Minibinder design against an HPr-rel-A system PqqD family protein

The site on this target, an HPr-rel-A system PqqD family protein from Pseudomonadota, poses a problem of mixed chemistry. Its strands and adjoining helices set hydrophobic side chains among charged and polar ones, and a binder has to cover the former without stranding the latter away from water or a partner. All structures and binding outcomes here are computed, and none is measured.

Target sequence: MSHNSTTHTNSHELTRLARFQFKSFDNEAVVFDTASGDTHLLAPFTLALFELIQSRPGMMAHEIEPALSSRLDLSGSEHLTSLTQESLASLRKLGLLETP

Starting minibinder, 86 residues: MSDDDIEIEQFPDEDDPNRVIYVITIGGFEFEFIFTPDNYLDPDAEVDRWYLVFDPDQPLKASTKEPMTKDEAISLFLRIVRILVQ

Here is the predicted structure of the unmutated complex.
Amino acid sequence: MSHNSTTHTNSHELTRLARFQFKSFDNEAVVFDTASGDTHLLAPFTLALFELIQSRPGMMAHEIEPALSSRLDLSGSEHLTSLTQESLASLRKLGLLETP
Amino acid sequence: MSDDDIEIEQFPDEDDPNRVIYVITIGGFEFEFIFTPDNYLDPDAEVDRWYLVFDPDQPLKASTKEPMTKDEAISLFLRIVRILVQ
Repeated sequence: MSHNSTTHTNSHELTRLARFQFKSFDNEAVVFDTASGDTHLLAPFTLALFELIQSRPGMMAHEIEPALSSRLDLSGSEHLTSLTQESLASLRKLGLLETP
Repeated sequence: MSDDDIEIEQFPDEDDPNRVIYVITIGGFEFEFIFTPDNYLDPDAEVDRWYLVFDPDQPLKASTKEPMTKDEAISLFLRIVRILVQ
């Protein structure tokens, strides 16, 4: 746990879920953004990351990768850090994860 | 849903030469889709937004934050539709 101040730039918070509607099938999800009217697809890795953050809100960035590795059975993957960061960026770009 | 359960036909929109009508059959059900790129006046432009309209009261609009080709947009539409009909 880093600091509890307003400068928790490494913590991750989801946008309020009332804005979005979800439907999942086969490890992917369709997301409807009621604010924009846009529909998006979450690929399997990104969906798993989103579900992890949803289940453990306020998780720090250094905590996400080990938890995601355990959830997805990806121990020893050398590319997990970059994949995690790319998927976090995607969630922010779609508006599902708040920008620090 | 198997791949042989999906059929795609396309027709020019005789009323708008910048629009193409797609009829997609999934699992024996027909869906009519109008593919209208955001920048349809520039046929060579990649687009970051396209539309699926099957219910005029609730049009489905799908987009990405990145440009994509027409073929990529159709592929994305098919993945979205497969999820929605489950």

The starting design has no reliably predicted placement on the target. Each mutant is made from the current lead, the best design up to that point, and compared with it. Residues belong to the binder unless identified as the target's.

1. R79N replaces an arginine in the binder's helix with a shorter, neutral amide. Arg79 has no assignable contacts in the starting design. Of the two, the current lead and the R79N mutant, the better predicted binder is the current lead. The mutant also lacks a dependable pose, so contacts cannot explain the difference, and the swap is dropped.

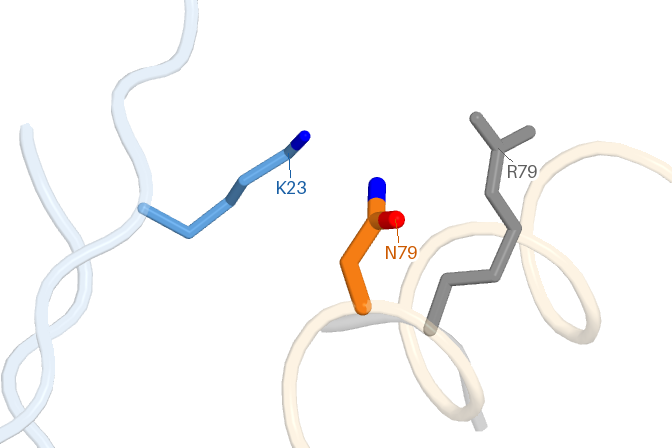
R79N is overlaid near target Lys23, with the old side chain in gray, the new one in orange and the target in blue. These views use one predicted model apiece and draw its polar contacts as dashes; the text counts only contacts that most of the models share.

2. L84Q puts a polar side chain in place of a helix leucine, whose partners are likewise undefined. The swap seems to diminish predicted affinity and is not kept. No clear binding mode emerges. Losing hydrophobic surface may matter, but there is no interface against which to check that idea.

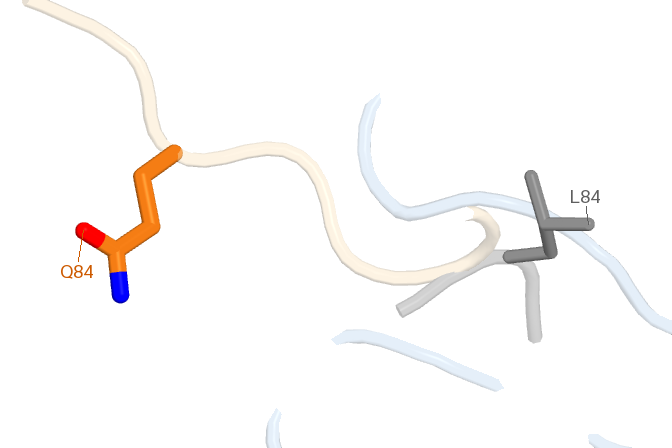
L84Q is shown in an overlay, with no target residue close enough to draw.

3. L60D/R79K places an acid on the fifth strand and exchanges one basic residue for another in the helix. Neither Leu60 nor Arg79 has a defined partner. The pair is predicted to impair binding to the target, so the starting design remains the current lead. Placement is still uncertain, and the loss cannot be assigned to either swap.

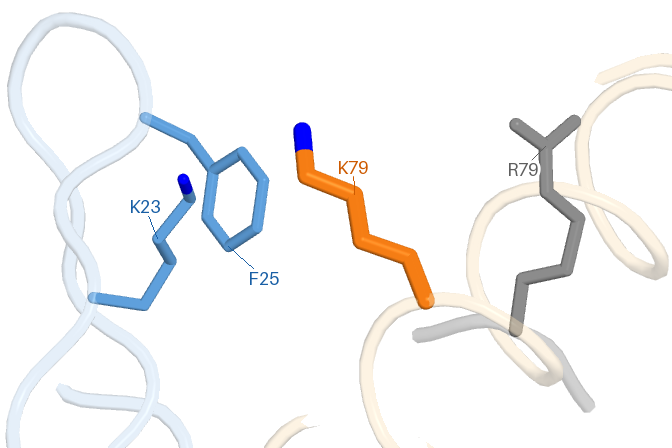
R79K is shown in an overlay with target Lys23 and Phe25.

4. A62V/Q86N enlarges a small side chain on the fifth strand and shortens the amide side chain at the C-terminus. Ala62 and Gln86 have no contacts that can be trusted. The mutant probably binds more strongly, according to the prediction, and becomes the current lead. It adopts a defined pose, with Val62 against target Thr39 and Asn86 against target Phe25. Branched valine suits a strand and offers more packing surface than alanine, while the shorter amide may fit better beside the aromatic ring. Either swap, or both, could be responsible.

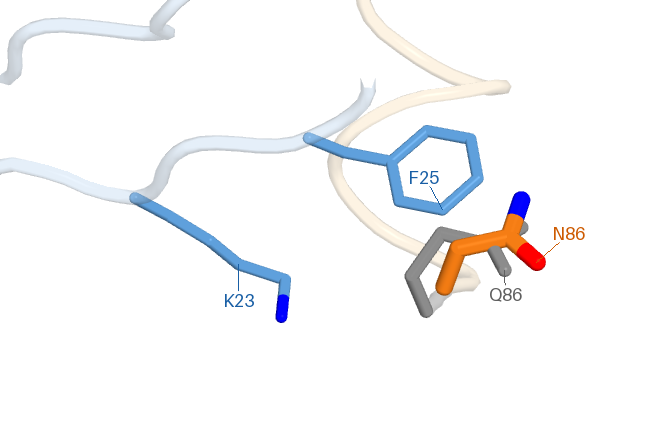
Q86N is shown with target Lys23 and Phe25.

5. E66R/L76Q/I80N/R82Y alters one loop position and three in the helix. Glu66 forms a salt bridge with target Lys93, Leu76 touches target Leu41, and Ile80 touches target Val30. Arg82 lies against target Phe25 and pairs with target Asp26. Incorporating these swaps is expected to reduce affinity sharply, and none is kept. The defined pose disappears. Plausibly, making two hydrophobic contacts polar while removing the charges needed for both salt bridges costs too much, though the individual effects cannot be separated.

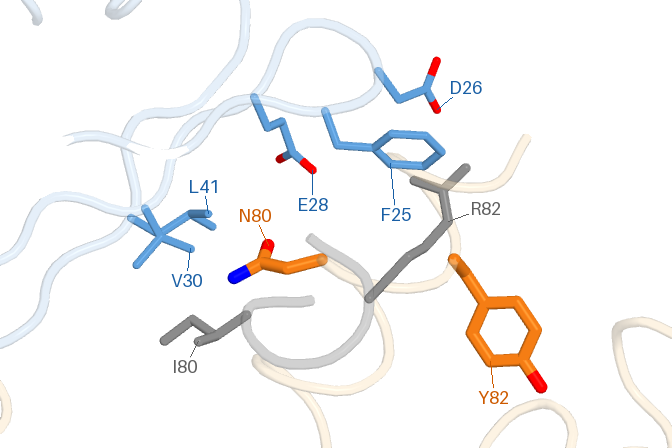
R82Y and I80N are shown in an overlay with target Phe25, Asp26, Glu28, Val30 and Leu41.

6. S63Y/N86L changes two loop residues. Ser63 rests against target Asp38 and hydrogen-bonds to it, and its backbone bonds to target His40. Asn86 touches target Phe25. Between the current lead and this mutant, the better modelled binder is the current lead, by a wide margin. The mutant cannot be placed reliably. Tyrosine may be too bulky for the polar niche that serine occupies, but leucine at the terminus could also contribute.

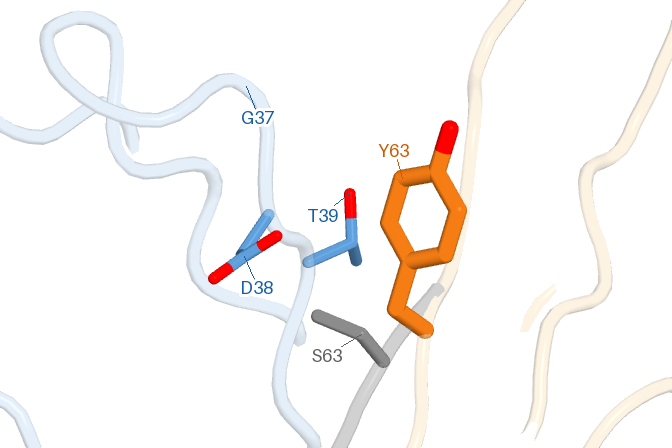
S63Y is shown with target Gly37, Asp38 and Thr39.

7. I83T makes a helix residue smaller and more polar. Ile83 nestles among target Lys23, Ser24, Phe25, Glu28, Ala29 and Val30. The swap seems to diminish computed affinity greatly and is discarded. This change alone leaves the binder without a settled position. Threonine keeps the branched shape, but it probably fills the space less well and brings a hydroxyl into a spot suited to hydrocarbon.

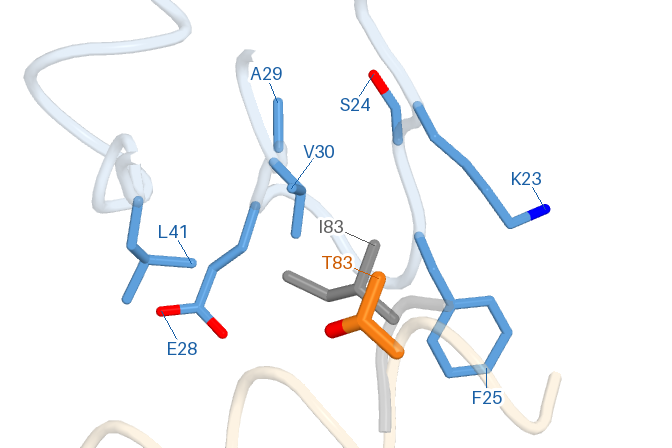
I83T is shown in an overlay with target residues including Lys23, Phe25, Glu28 and Val30.

8. R79Y exchanges a positive helix side chain for a neutral aromatic one. In the current lead, Arg79 forms a salt bridge with target Glu28 and leans on target Leu41. The swap is worth a look because it is predicted to impair binding severely on its own. No convincing pose remains, and arginine stays. Tyrosine could offer packing surface, but it presumably cannot replace a flexible chain that reaches past a leucine and ends in a charge complementary to glutamate.

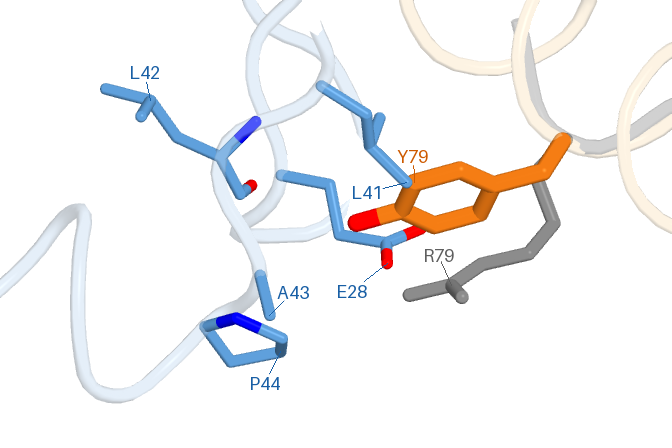
R79Y is shown in an overlay with target Glu28, Leu41, Leu42, Ala43 and Pro44.

9. I80K introduces a charge at the next helix position, where Ile80 meets target Val30. The mutant probably binds far less strongly, as modelled, and the current lead stands. Its placement becomes uncertain. The likely reason is that lysine's charged tip would have to shed water beside a nonpolar valine that offers nothing in return.

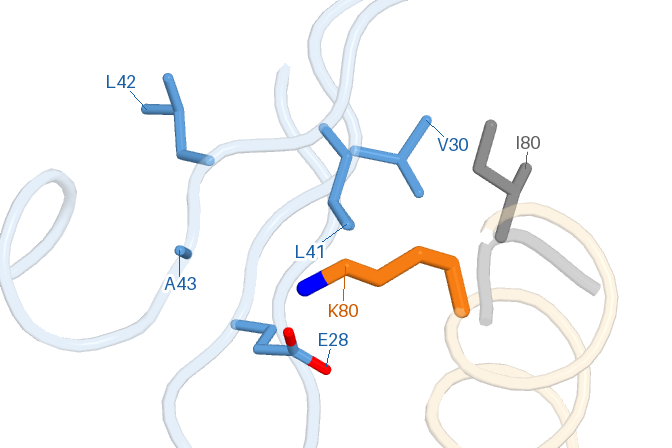
I80K is shown in an overlay with target Glu28, Val30, Leu41, Leu42 and Ala43.

10. I83Y puts a large ring where Ile83 sits against target Lys23 to Phe25 and Glu28 to Val30. Incorporating it is predicted to reduce affinity steeply, so isoleucine is retained. The mutant has no dependable binding mode. Since both the smaller threonine and the larger tyrosine fare badly, this spot appears to need a closely fitting, nonpolar side chain.

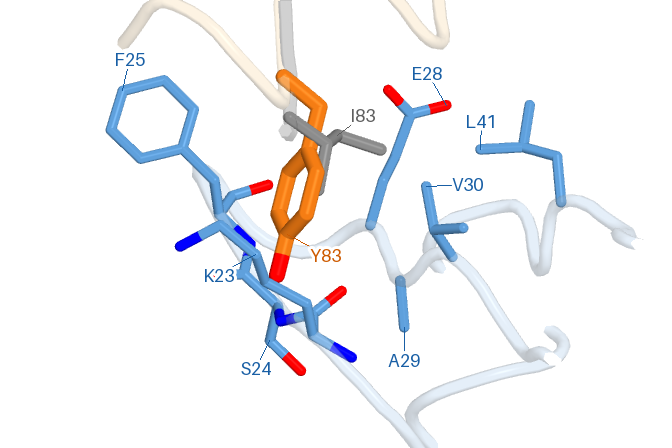
I83Y is shown in an overlay with target residues including Lys23, Phe25, Val30 and Leu41.

11. K61R keeps a positive charge on the fifth strand. Lys61 lies against target Gly37 and Asp38, forms a salt bridge with that aspartate, and hydrogen-bonds through its backbone to target Thr39. Of the current lead and the K61R mutant, neither is the clearly better predicted binder, and the swap is not adopted here. Arg61 preserves the salt bridge and the backbone-to-backbone bond with target Thr39. It gains a hydrogen bond to the backbone of target Ser36 but loses lysine's packing and a further bond to target Thr39, which may amount to an even trade.

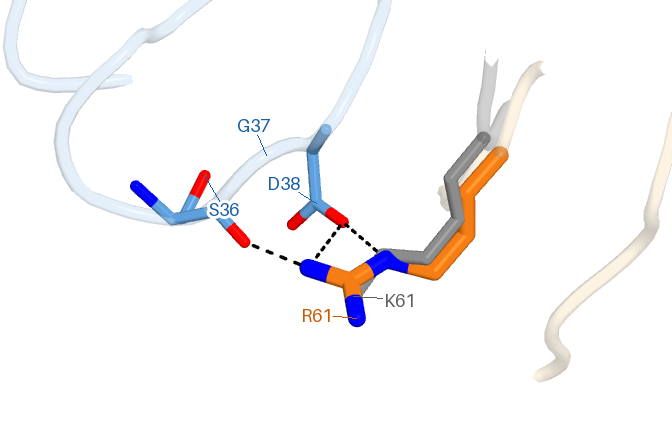
K61R is shown with target Ser36, Gly37 and Asp38.

12. Y40P/K61R/S63T/L76I combines a loop proline with three conservative swaps. Tyr40 has no persistent target contact, Lys61 engages target Gly37 to Thr39, Ser63 bonds to target Asp38 and His40, and Leu76 touches target Leu41. The set seems to enhance predicted affinity, and all four swaps enter the current lead. Arg61 again reaches target Ser36, Asp38 and Thr39. Thr63 keeps the hydrogen bond and packing with target Asp38, although the bond to target His40 is not seen in this model. Ile76 still meets target Leu41, and Pro40 has no steady partner. Because K61R alone changes little, the gain probably involves the other swaps, perhaps through a stiffer loop or better-fitting branched side chains.

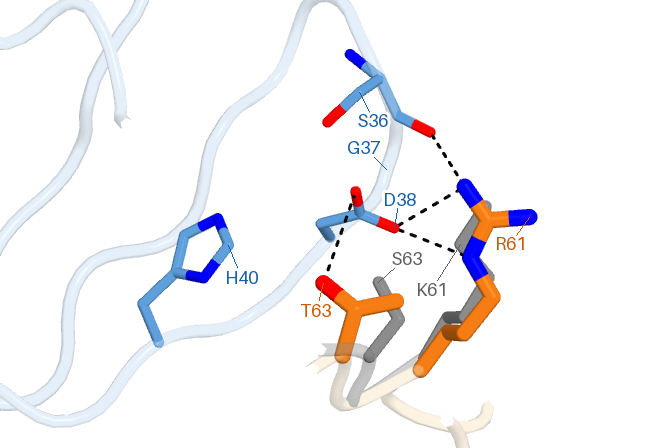
K61R and S63T are shown with target Ser36, Gly37, Asp38 and His40.

13. I83Y/L84V enlarges one helix residue and trims its neighbor. Ile83 occupies its patch around target Phe25 and Val30, and Leu84 also touches target Val30. Of the two designs, the current lead is predicted to be much the better binder and is kept. The mutant finds no clear seat on the target. I83Y is damaging by itself in mutant 10 and may suffice to explain this result; a smaller neighbor does not rescue it.

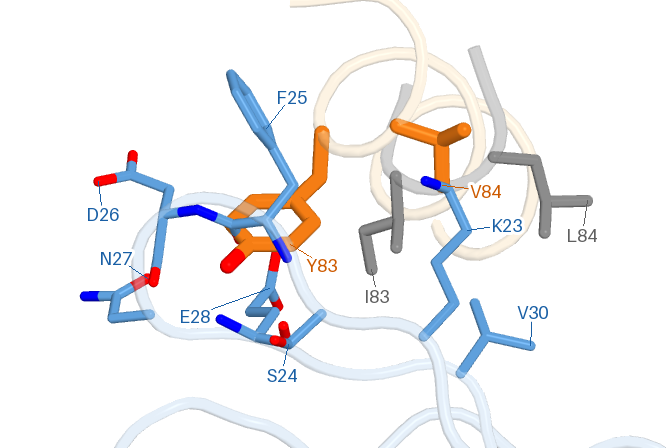
I83Y and L84V are shown in an overlay with target Lys23 through Glu28 and target Val30.

14. Y51I replaces an aromatic residue on the fourth strand with an aliphatic one. Tyr51 makes no lasting contact with the target. The swap seems to lower modelled affinity and is left behind. Ile51 makes no such contact either, so the interface does not explain the loss. An effect on the binder's own packing is possible.

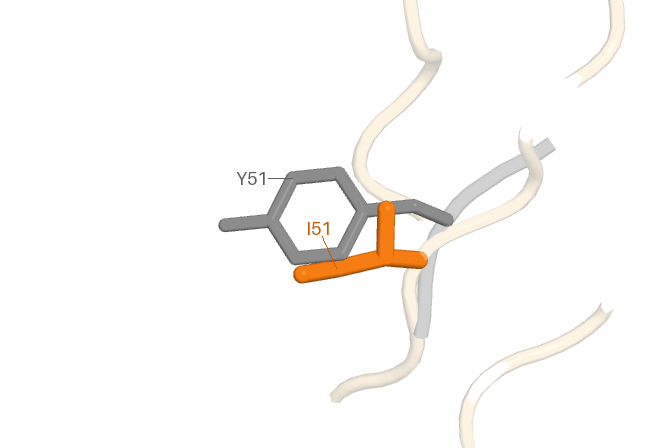
Y51I is shown with no target residue near enough to draw.

15. K65R/I76L lengthens a basic loop residue and restores the original leucine in the helix. Lys65 lies against target Lys93, and Ile76 against target Leu41. The pair is computed to impair binding and is not carried forward. Arg65 still touches target Lys93 but brings like charges close together. Leu76 keeps its contact with target Leu41, while Ile80 loses its own contact with that residue. Repulsion, looser helix packing or both could account for the decline.

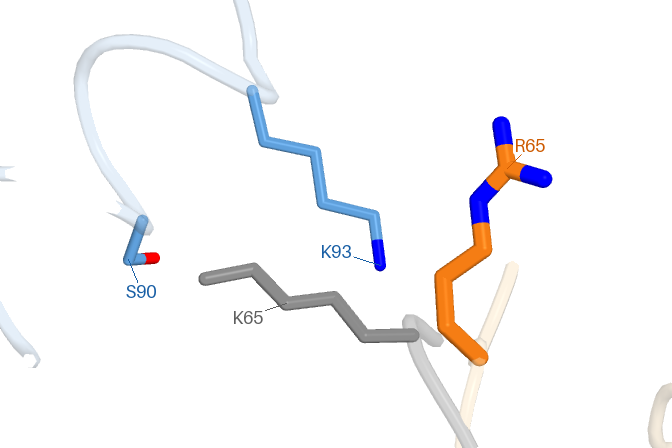
K65R is shown with target Ser90 and Lys93.

16. Q58P puts proline in the loop before the fifth strand, where Gln58 has no regular target partner. The mutant is predicted to bind far less strongly, and glutamine stays. Pro58 has no regular partner either, and nearby Leu60 gains a contact with target Thr39. These contacts do not account for so large a loss. Proline may force a backbone shape that presents the adjoining strand poorly.

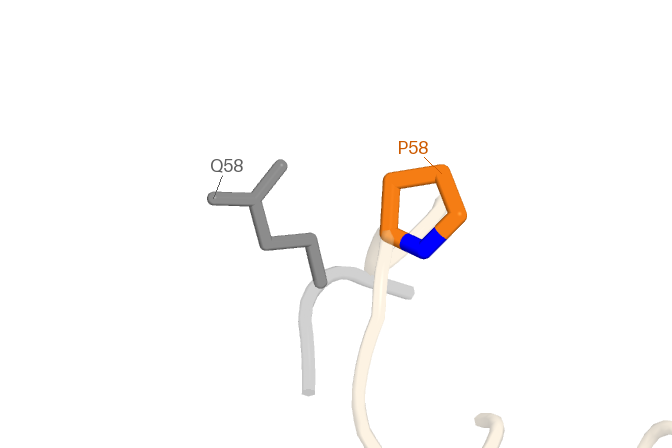
Q58P is shown with no target residue within drawing range.

17. E46P puts proline at another loop position, where Glu46 has no regular target partner. Incorporating it is expected to boost affinity, and the mutant becomes the current lead. Pro46 also makes no sustained contact, so the benefit is presumably indirect. Proline may steady a shape this loop already adopts, or removing a negative charge may help against a site that carries several acids.

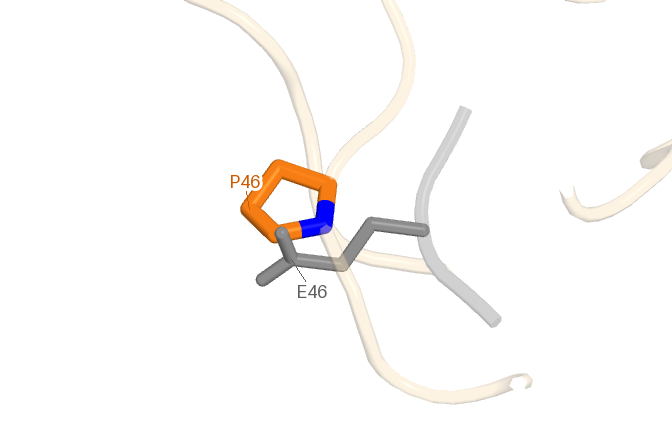
E46P is shown with no target residue within drawing range.

18. R79E/I80A/I83V/N86S reverses a charge and shrinks three other side chains. Arg79 pairs with target Glu28 and touches target Leu41, Ile80 meets target Val30 and Leu41, Ile83 fills its usual patch, and Asn86 rests on target Phe25. Of the current lead and this mutant, the better predicted binder is by far the current lead. The mutant has no trustworthy pose. Glu79 would probably repel target Glu28, and the smaller residues would leave gaps, but no single swap can be blamed.

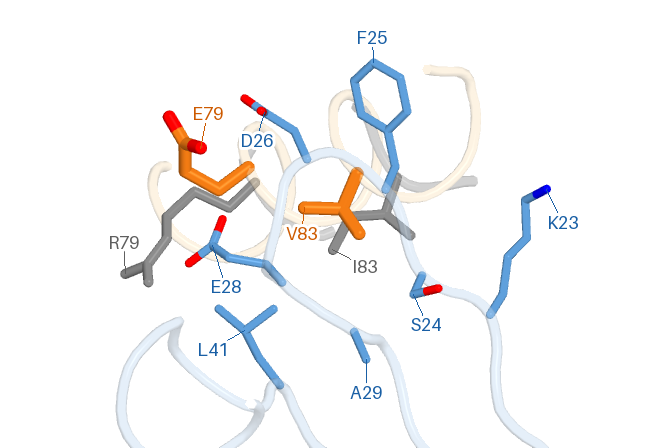
I83V and R79E are shown in an overlay with target residues including Phe25, Asp26, Glu28 and Leu41.

The best design overall is mutant 17, which carries Y40P/E46P/K61R/A62V/S63T/L76I/Q86N. It is predicted to bind far better than the starting design, with a well-defined interface.

Final sequence: MSDDDIEIEQFPDEDDPNRVIYVITIGGFEFEFIFTPDNPLDPDAPVDRWYLVFDPDQPLRVTTKEPMTKDEAISIFLRIVRILVN

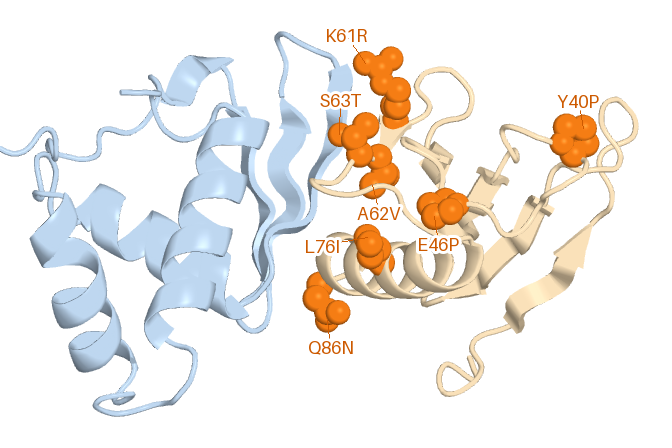
The whole final complex is shown with the target in pale blue, the binder in pale orange and the side chains that differ from the start as orange spheres.

The predictions favor a binder that meets this target with both a helix and a strand. On the helix, aliphatic residues at 76, 80 and 83 cover the patch formed by target Phe25, Val30 and Leu41, with the clearest single-swap support for Ile80 and Ile83. Beside them, Arg79 and Arg82 pair with target Glu28 and Asp26, respectively, though only Arg79 is tested alone. Asn86 adds a contact with target Phe25.

Along the strand, the predictions favor lysine or arginine at 61, with its charge facing target Asp38 and its backbone bonded to target Thr39. Hydrophobic Leu60 and Val62 lie against target Phe32 and Thr39, respectively. A small hydroxyl-bearing residue appears to suit position 63, where the final threonine touches target Asp38 and hydrogen-bonds to target Thr39 and His40. Lys65 extends the interface to target Ser90 and Lys93.

The predictions disfavor a charge at 80, a smaller polar or bulky aromatic residue at 83, and loss of arginine at 79. Combined swaps also suggest avoiding bulk at 63 and like charges near target Glu28 or Lys93. Away from the interface, tyrosine is preferred to isoleucine at 51, and proline has to be judged site by site: it is favored at 46, tolerated in combination at 40 and strongly disfavored at 58.